# A helical minibinder against a DUF2513 domain-containing protein

The surface this binder covers is a mostly helical patch on a DUF2513 domain-containing protein from Gammaproteobacteria. It combines nonpolar side chains, a loop phenylalanine and exposed glycines with charged glutamate, arginine and lysine residues. All structures and binding outcomes here are computed, with no laboratory measurement of affinity behind them.

Target sequence: MKIDHDYLKGLLEAFEDSGEPQTNIKLLLAQGYDYRTPEFLFHMRLLADRYLISRTNGGMGFGFSEASDSGGSWAVMPLRLTADGHDFLETMRNKEVWNTVKTGFKDASIGTLVDVSKRLFDGYVQKKIDGLLEQ

Starting binder, 64 residues: NLLEEEEEILEKFKKKMEELADEYQRIVAKKEASDDDEDAEELEAAADAALDAFVDHFLSFLDQ

Predicted structure:
Amino acid sequence: MKIDHDYLKGLLEAFEDSGEPQTNIKLLLAQGYDYRTPEFLFHMRLLADRYLISRTNGGMGFGFSEASDSGGSWAVMPLRLTADGHDFLETMRNKEVWNTVKTGFKDASIGTLVDVSKRLFDGYVQKKIDGLLEQ
Amino acid sequence: NLLEEEEEILEKFKKKMEELADEYQRIVAKKEASDDDEDAEELEAAADAALDAFVDHFLSFLDQ
Repeated sequence: MKIDHDYLKGLLEAFEDSGEPQTNIKLLLAQGYDYRTPEFLFHMRLLADRYLISRTNGGMGFGFSEASDSGGSWAVMPLRLTADGHDFLETMRNKEVWNTVKTGFKDASIGTLVDVSKRLFDGYVQKKIDGLLEQ
Repeated sequence: NLLEEEEEILEKFKKKMEELADEYQRIVAKKEASDDDEDAEELEAAADAALDAFVDHFLSFLDQ
């Protein structure tokens, strides 16, 4: 399964849109992110691999337990965006940055998407600051 | 005509962006495969330079 860039952004937004400092798979389901789908598990693993999400207690995992033969089971546990998760989402909201990342790195790893997005965003912001100082 | 010239400039920009993105990803793959700490440090510096080139090229077209 390949990274779906729009799904990745929407899932991070769903974490942020919680009215509380945490969320869980039942709240995410209500926002259209169905934990029973392979796409959800795939993208949750990517977010966890880069520590963009975590359990609120700092523990490992996000509630999925593998079964020996047919998939697995989900436990409902409190999850949150980390600071790095919030920062990555901020870069994705910049249309120029995120469109450039999606086209230039469409098959890249989550790590590359995060690293490139940050450097593009930082450069974009610096350019805007430089333009204001020339007024 | 003028539209054809603008399309050529945009195509060259996109092609250069693609080349810079590919170069960065190539260096990152070498870094991740490296077992030598000194080699990894040199590859990290090379990856940073390649990514800087990609970012600089992107920024050069924001004012267009």

The binder's first helix meets target Gly104, Phe105 and Val116. Its second helix lies across target Glu96, Val97, Thr100 and the stretch from Val116 to Lys127. Binder Asp48 and Asp52 form salt bridges with target Arg119, and binder Asp63 forms one with target Lys127.

Every substitution is in the binder. Each trial is made on, and compared with, the baseline: the best design up to that point.

## Trial 1: p.Ala21Val

With p.Ala21Val, predicted affinity is lower. Binder Ala21, in the first helix, rests against target Gly104 and Phe105, and valine touches the same residues. Glycine lets a neighboring helix come very close, so the branched side chain may be too bulky here, though the contacts alone do not show this. Alanine stays.

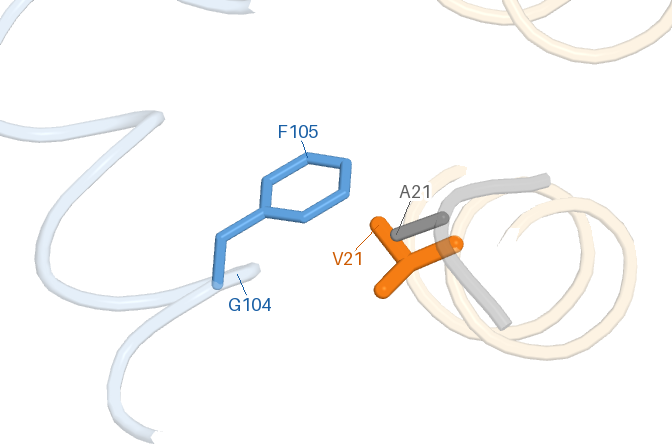
The p.Ala21Val site beside target Gly104 and Phe105, with the old side chain gray, the new one orange and target residues blue. Each close-up shows one of several predicted models, with close polar atoms joined by dashes; the description keeps to bonds found in a majority of the models.

## Trial 2: p.Leu59Phe and p.Leu62Met

Computed binding goes down when p.Leu59Phe and p.Leu62Met are made together. Both sit late in the second helix. Phe59 keeps leucine's contacts with target Gly123 and Lys127 and adds Tyr124. However, where Leu62 lies against target Glu96, Tyr124 and Lys127, methionine only grazes Glu96 and Tyr124. Binder Phe58 also loses target Glu96 and Val97. This end of the helix seems to sit less snugly, but neither substitution can be blamed alone. Both are dropped.

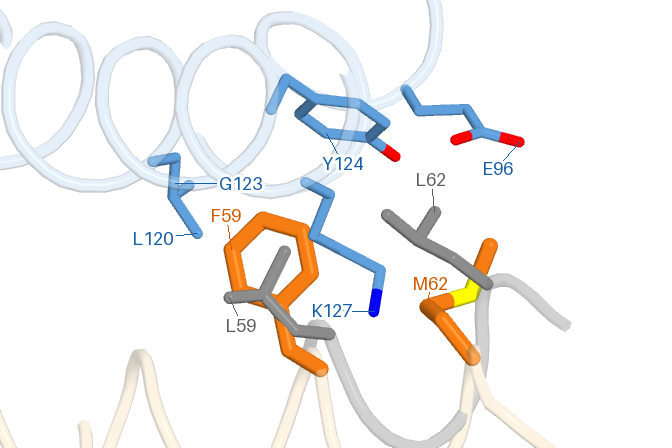
Substitutions p.Leu59Phe and p.Leu62Met with target Glu96, Leu120, Gly123, Tyr124 and Lys127.

## Trial 3: p.Leu59Asp

Predicted affinity is much lower with p.Leu59Asp. Aspartate still touches target Lys127, without forming a salt bridge, and no longer covers Gly123. Farther away, binder Asp48 loses its bridge to target Arg119 and binder Leu51 leaves target Val116. New contacts, including binder Glu18 with target Thr103, do not compensate. A short, charged side chain is probably a poor cover for the exposed backbone at a glycine. Leucine is retained.

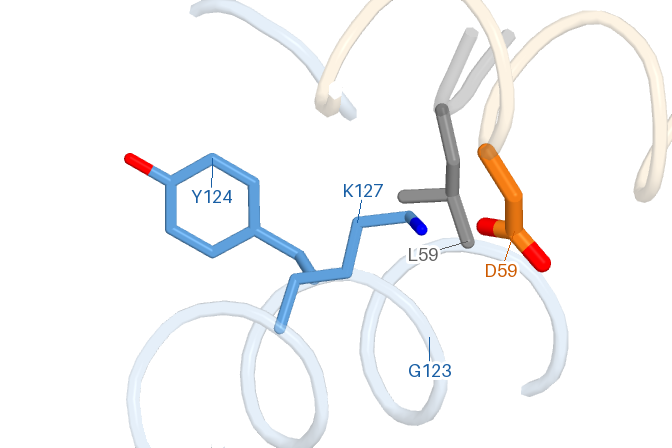
Substitution p.Leu59Asp near target Gly123, Tyr124 and Lys127.

## Trial 4: p.Leu59Tyr

The substitution p.Leu59Tyr sends computed binding sharply down. Tyrosine keeps target Gly123 and Lys127, adds Tyr124, and hydrogen-bonds to the backbone of Leu120 and Tyr124. Its binder neighbors lose out: Phe58 parts from target Val97, and Leu62 from target Tyr124 and Lys127. The ring may prop the helices apart, which would also fit the Phe59 variant. A residue can gain contacts while the interface suffers, and the baseline stands.

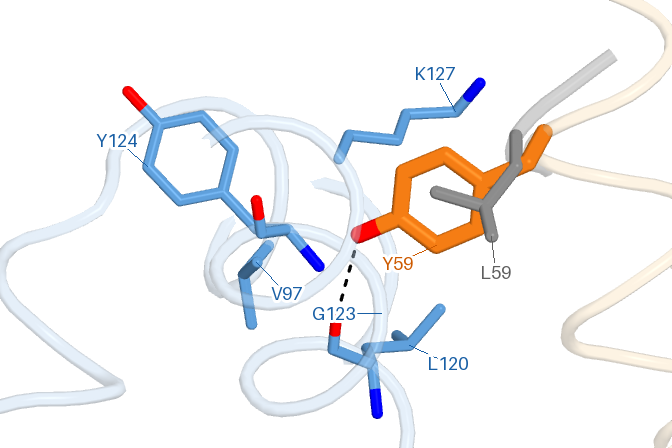
Substitution p.Leu59Tyr among target Val97, Leu120, Gly123, Tyr124 and Lys127.

## Trial 5: p.Leu62Phe

With p.Leu62Phe, predicted affinity is higher. Leucine touches target Glu96, Tyr124 and Lys127, whereas phenylalanine touches Glu96 and Tyr124, so the gain does not come from reaching more residues. A broad, rigid ring may fit against the tyrosine and the glutamate's carbon chain better than leucine or a flexible methionine. Phe62 joins the baseline.

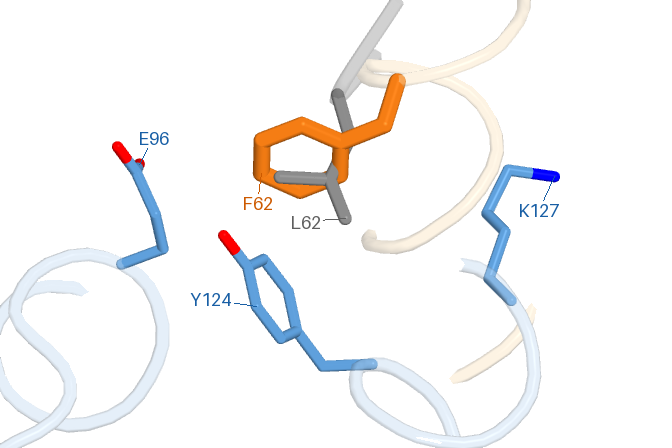
Substitution p.Leu62Phe beside target Glu96, Tyr124 and Lys127.

## Trial 6: p.Phe58Leu

Computed binding goes down with p.Phe58Leu. In the current baseline, this second-helix ring spans target Glu96, Val97, Thr100, Leu120 and Tyr124. Leucine reaches only Val97 and Thr100. Binder Phe54 also loses target Thr100 and Leu120, and binder Tyr24 loses target Val116, although some contacts appear elsewhere, such as binder Met17 with target Thr100. Leucine is hydrophobic but apparently too small to bridge this site, so Phe58 remains.

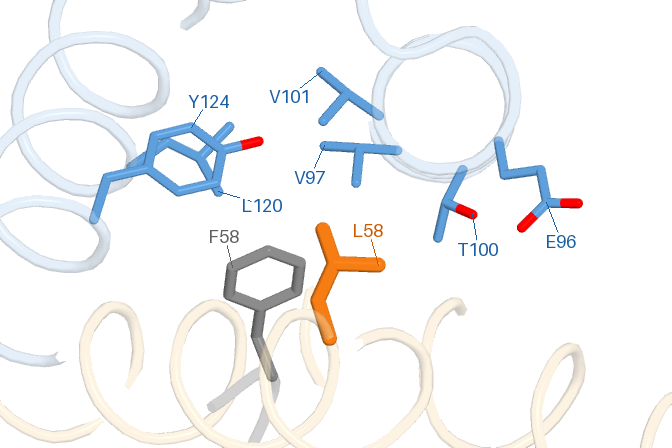
Substitution p.Phe58Leu with target Glu96, Val97, Thr100, Val101, Leu120 and Tyr124.

## Trial 7: p.Val55Asp

A large drop in predicted affinity follows p.Val55Asp. Valine, on the second helix, lies against target Arg119 and Leu120. Aspartate touches both but makes no salt bridge with the arginine, and binder Tyr24 loses target Val116. The likely cost is stripping water from a carboxylate and leaving it unpaired beside a leucine. The substitution is discarded.

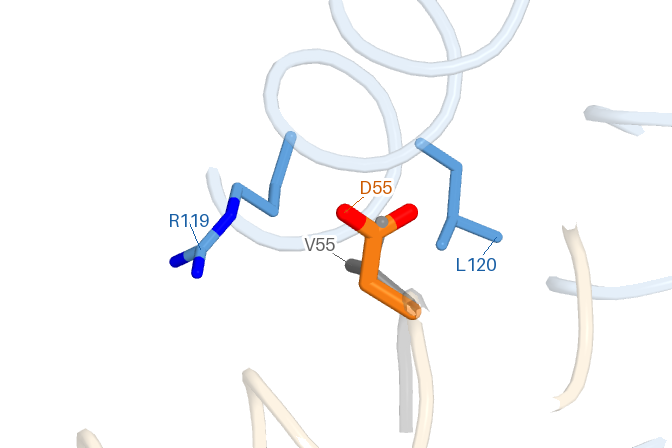
Substitution p.Val55Asp against target Arg119 and Leu120.

## Trial 8: p.Phe54Tyr and p.Phe61Lys

Together, p.Phe54Tyr and p.Phe61Lys make computed binding go up. Both are on the second helix. Tyr54 keeps the old ring's contacts with target Phe105 and Leu120 but gives up Thr100. Phe61 has no consistent target partner, whereas Lys61 forms a salt bridge with target Glu96. Binder Ala21 loses contact with target Gly104, and binder Gln25 loses a hydrogen bond to that glycine's backbone.

The new charge pair is a plausible source of the gain, but neither substitution is tested alone. Both are carried forward alongside Phe62.

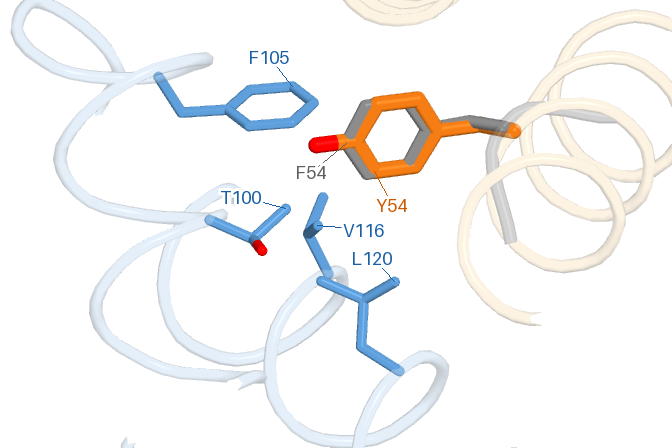
The p.Phe54Tyr site with target Thr100, Phe105, Val116 and Leu120.

## Trial 9: p.Val55Thr

Predicted affinity is about the same with p.Val55Thr. Threonine keeps valine's contacts with target Arg119 and Leu120, while binder Phe58 loses target Tyr124. Threonine has nearly valine's shape and no charge, which may be why it is tolerated where aspartate is not. The baseline keeps valine.

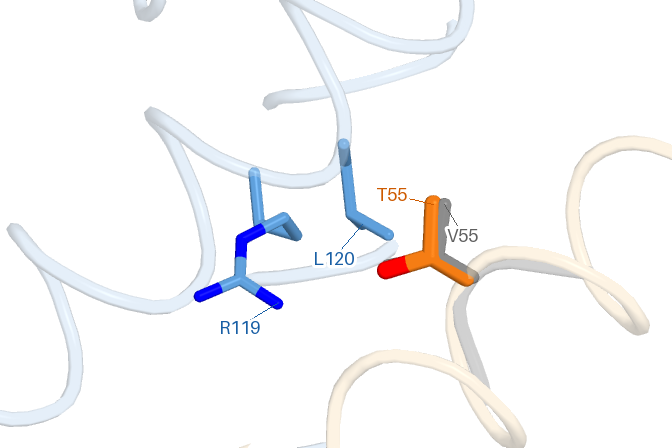
Substitution p.Val55Thr next to target Arg119 and Leu120.

## Trial 10: p.Ala21Ser

After p.Ala21Ser, computed binding holds roughly steady. Serine preserves alanine's contact with target Phe105 and adds a hydrogen bond to the Gly104 backbone, and binder Gln25 regains its own bond to that backbone. Such bonds often just replace bonds to water, which could explain the lack of benefit. Serine appears small enough for a site that disfavors valine, but it is not adopted.

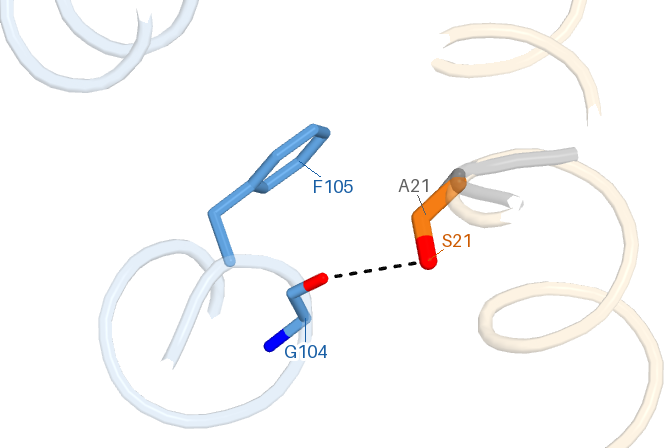
Substitution p.Ala21Ser beside target Gly104 and Phe105.

## Trial 11: p.Ala21Ser and p.Val55Thr

Combining p.Ala21Ser with p.Val55Thr leaves predicted affinity essentially unchanged. Each behaves as it does alone. Binder Ser21 and Gln25 bond to the target Gly104 backbone, Thr55 rests on target Arg119 and Leu120, and binder Phe58 loses target Tyr124. These neutral substitutions show no sign of cooperating, and the baseline stands.

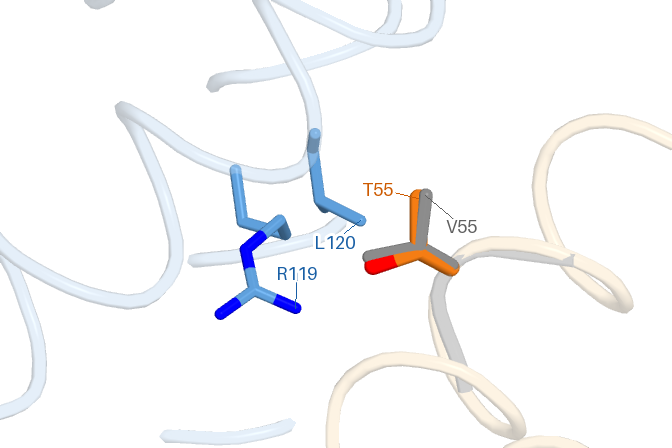
The p.Val55Thr site of this combination, with target Arg119 and Leu120.

## Trial 12: p.Leu3Gly and p.Val55Thr

Computed binding is little changed by p.Leu3Gly with p.Val55Thr. Position 3, at the start of the first helix, has no lasting target contact as either residue. Thr55 again meets target Arg119 and Leu120, and binder Phe58 again loses target Tyr124. Glycine tends to loosen helices, but that may matter little so near the terminus. Neither substitution is kept.

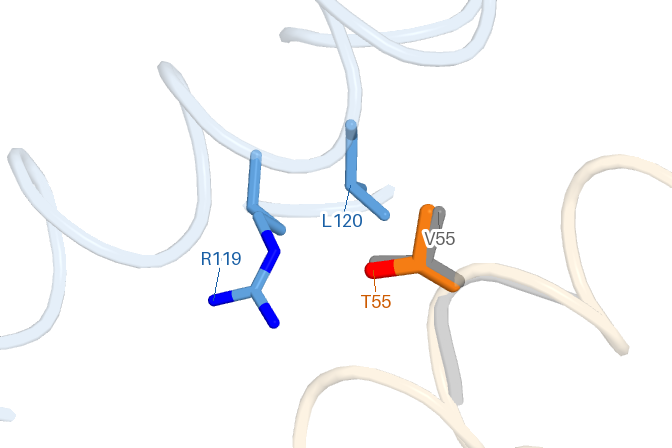
Target Arg119 and Leu120 around the p.Val55Thr site of this variant.

## Trial 13: p.Phe58Ala

With p.Phe58Ala, predicted affinity is lower. In place of a ring stretching from target Glu96 to Tyr124, a methyl group only brushes Thr100 and Leu120. Binder Tyr54 loses target Leu120, and the bridge from binder Lys61 to target Glu96 disappears. Binder Leu59 gains contact with target Leu120 and a backbone hydrogen bond with Lys127, to no net benefit. As with leucine, the site seems underfilled, and Phe58 stays.

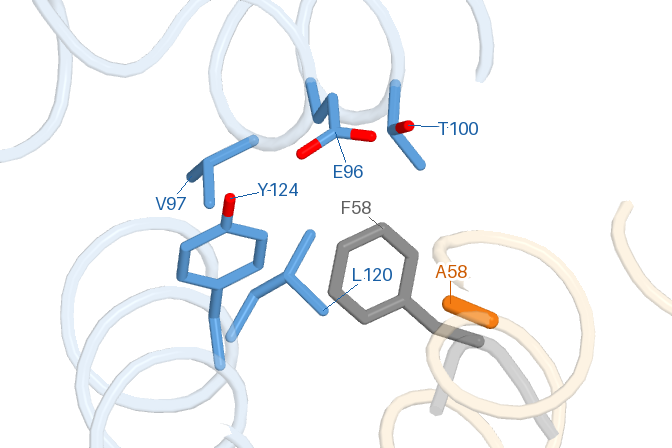
Substitution p.Phe58Ala among target Glu96, Val97, Thr100, Leu120 and Tyr124.

## Trial 14: p.Asp48Glu

The substitution p.Asp48Glu makes no clear difference to computed binding. Either acid at this second-helix position forms a salt bridge with target Arg119, whose flexible side chain can presumably accommodate the extra length. Aspartate is retained.

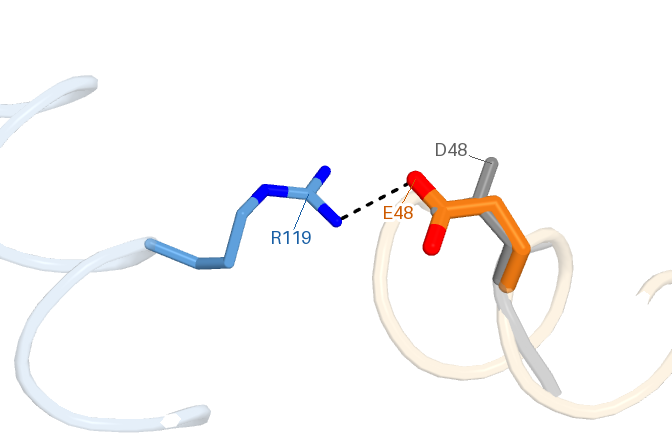
Substitution p.Asp48Glu opposite target Arg119.

## Trial 15: p.Lys14Asn

Predicted affinity stays about level with p.Lys14Asn. Neither side chain at this first-helix position makes a stable contact with the target, so removing the charge probably leaves the interface undisturbed. The baseline keeps lysine.

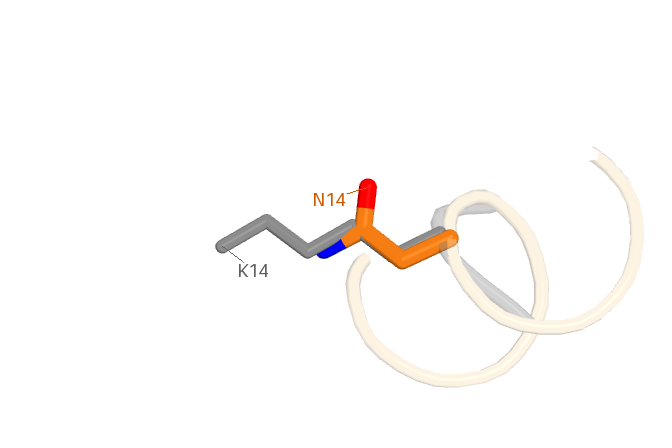
Substitution p.Lys14Asn, with no target residue near enough to be drawn.

## Trial 16: p.Glu38Asp

With p.Glu38Asp, computed binding remains much the same. This residue lies early in the second helix, and neither acid engages the target. Shortening it while keeping its charge would be expected to do little, and the change is not carried forward.

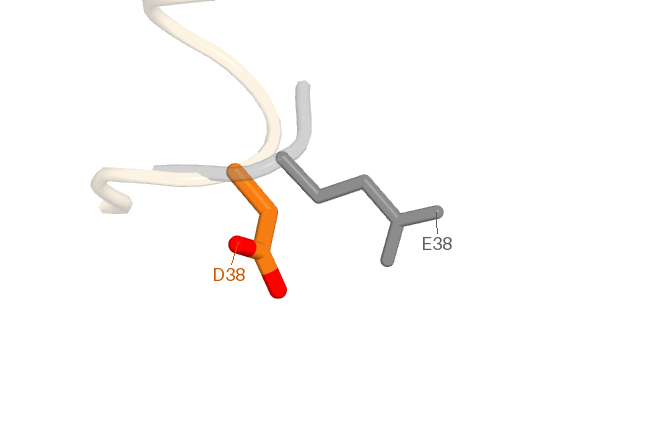
Substitution p.Glu38Asp, too far from the target for any of its residues to be shown.

## Trial 17: p.Val55Ile

Computed binding goes down with p.Val55Ile. Despite its extra carbon, isoleucine touches only target Arg119, losing valine's contact with Leu120. Binder Asp48 also loses its bridge to Arg119, while binder Ala21 and Gln25 recover their interactions with target Gly104. The larger side chain may nudge the binder out of position. Given threonine's neutral result, size seems to matter more here than added hydrophobicity. Valine stays.

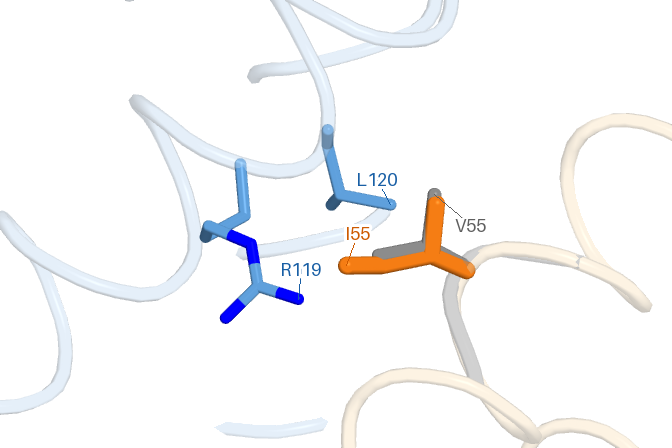
Substitution p.Val55Ile facing target Arg119 and Leu120.

## Trial 18: p.Tyr24Arg

Predicted affinity is far lower with p.Tyr24Arg. Tyrosine reaches from the first helix to target Phe105 and Val116. The arginine variant has no reliably predicted binding arrangement, so its contacts cannot be described. Replacing an aromatic ring with a flexible, charged chain plausibly removes an anchor on this nonpolar patch. Tyr24 is kept.

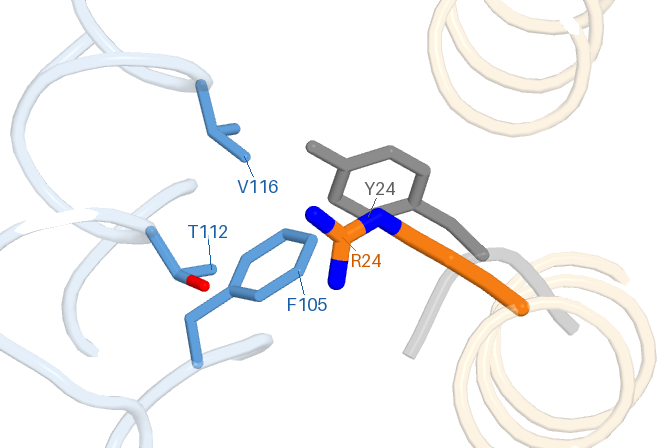
Substitution p.Tyr24Arg overlaid on the baseline's pose, with target Phe105, Thr112 and Val116.

## Trial 19: p.Val55Asp

When p.Val55Asp is made on the baseline carrying Tyr54 and Lys61, computed binding goes down, though less steeply than in trial 7. Aspartate again occupies valine's place against target Arg119 and Leu120 without forming a salt bridge. This time binder Asp48 loses its bridge to Arg119. An unpaired charge appears costly in both backgrounds, and valine remains.

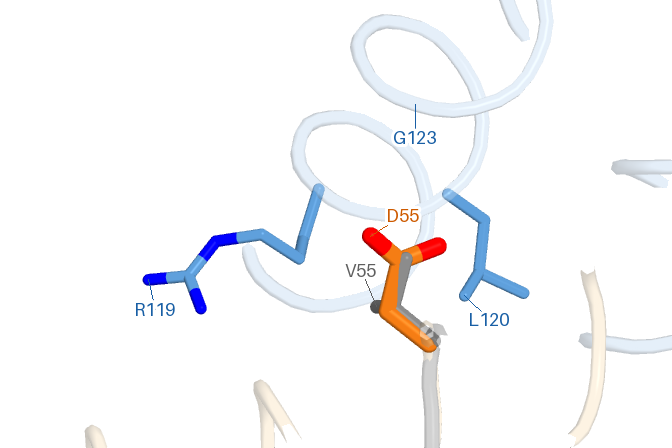
Substitution p.Val55Asp near target Arg119, Leu120 and Gly123.

## The final design

The best design comes from trial 8 and carries p.Phe54Tyr, p.Phe61Lys and p.Leu62Phe. Its predicted affinity is higher than the starting binder's, and its interface is modelled with confidence.

Final sequence: NLLEEEEEILEKFKKKMEELADEYQRIVAKKEASDDDEDAEELEAAADAALDAYVDHFLSKFDQ

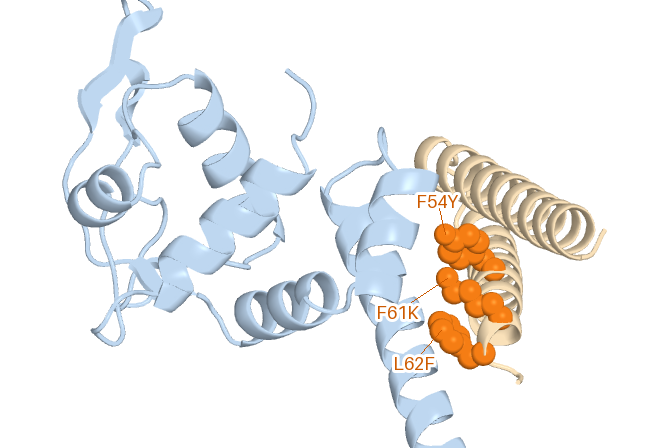
The whole final complex, with the target pale blue, the binder pale orange and side chains that differ from the start as orange spheres.

## What this target wants from a binder

The predictions favor aromatic rings at selected binder positions: Tyr24 against target Phe105 and Val116, Phe58 spanning target Val97, Thr100, Leu120 and Tyr124, and Phe62 beside target Glu96 and Tyr124. Position 54 also holds a ring, against target Phe105 and Leu120, though tyrosine is favored there only in combination with Lys61.

Between the rings, close size matching is preferred. Binder position 21 takes alanine or serine, position 55 takes valine or threonine, and position 59 does best with leucine over target Gly123. Binder Gln25 and Leu51 add contacts but are untested.

Around this core, the favored design pairs opposite charges: binder Asp48 (or glutamate) and Asp52 with target Arg119, binder Lys61 with target Glu96, and binder Asp63 with target Lys127. The changes tried away from the interface, at binder positions 3, 14 and 38, matter little.

The predictions argue against shrinking Phe58, adding bulk at binder positions 21, 55 or 59, and placing arginine at 24 or aspartate at 55 or 59, even where an opposite charge lies nearby. Extra hydrogen bonds alone bring no predicted gain, especially when the residue making them disturbs its neighbors' packing.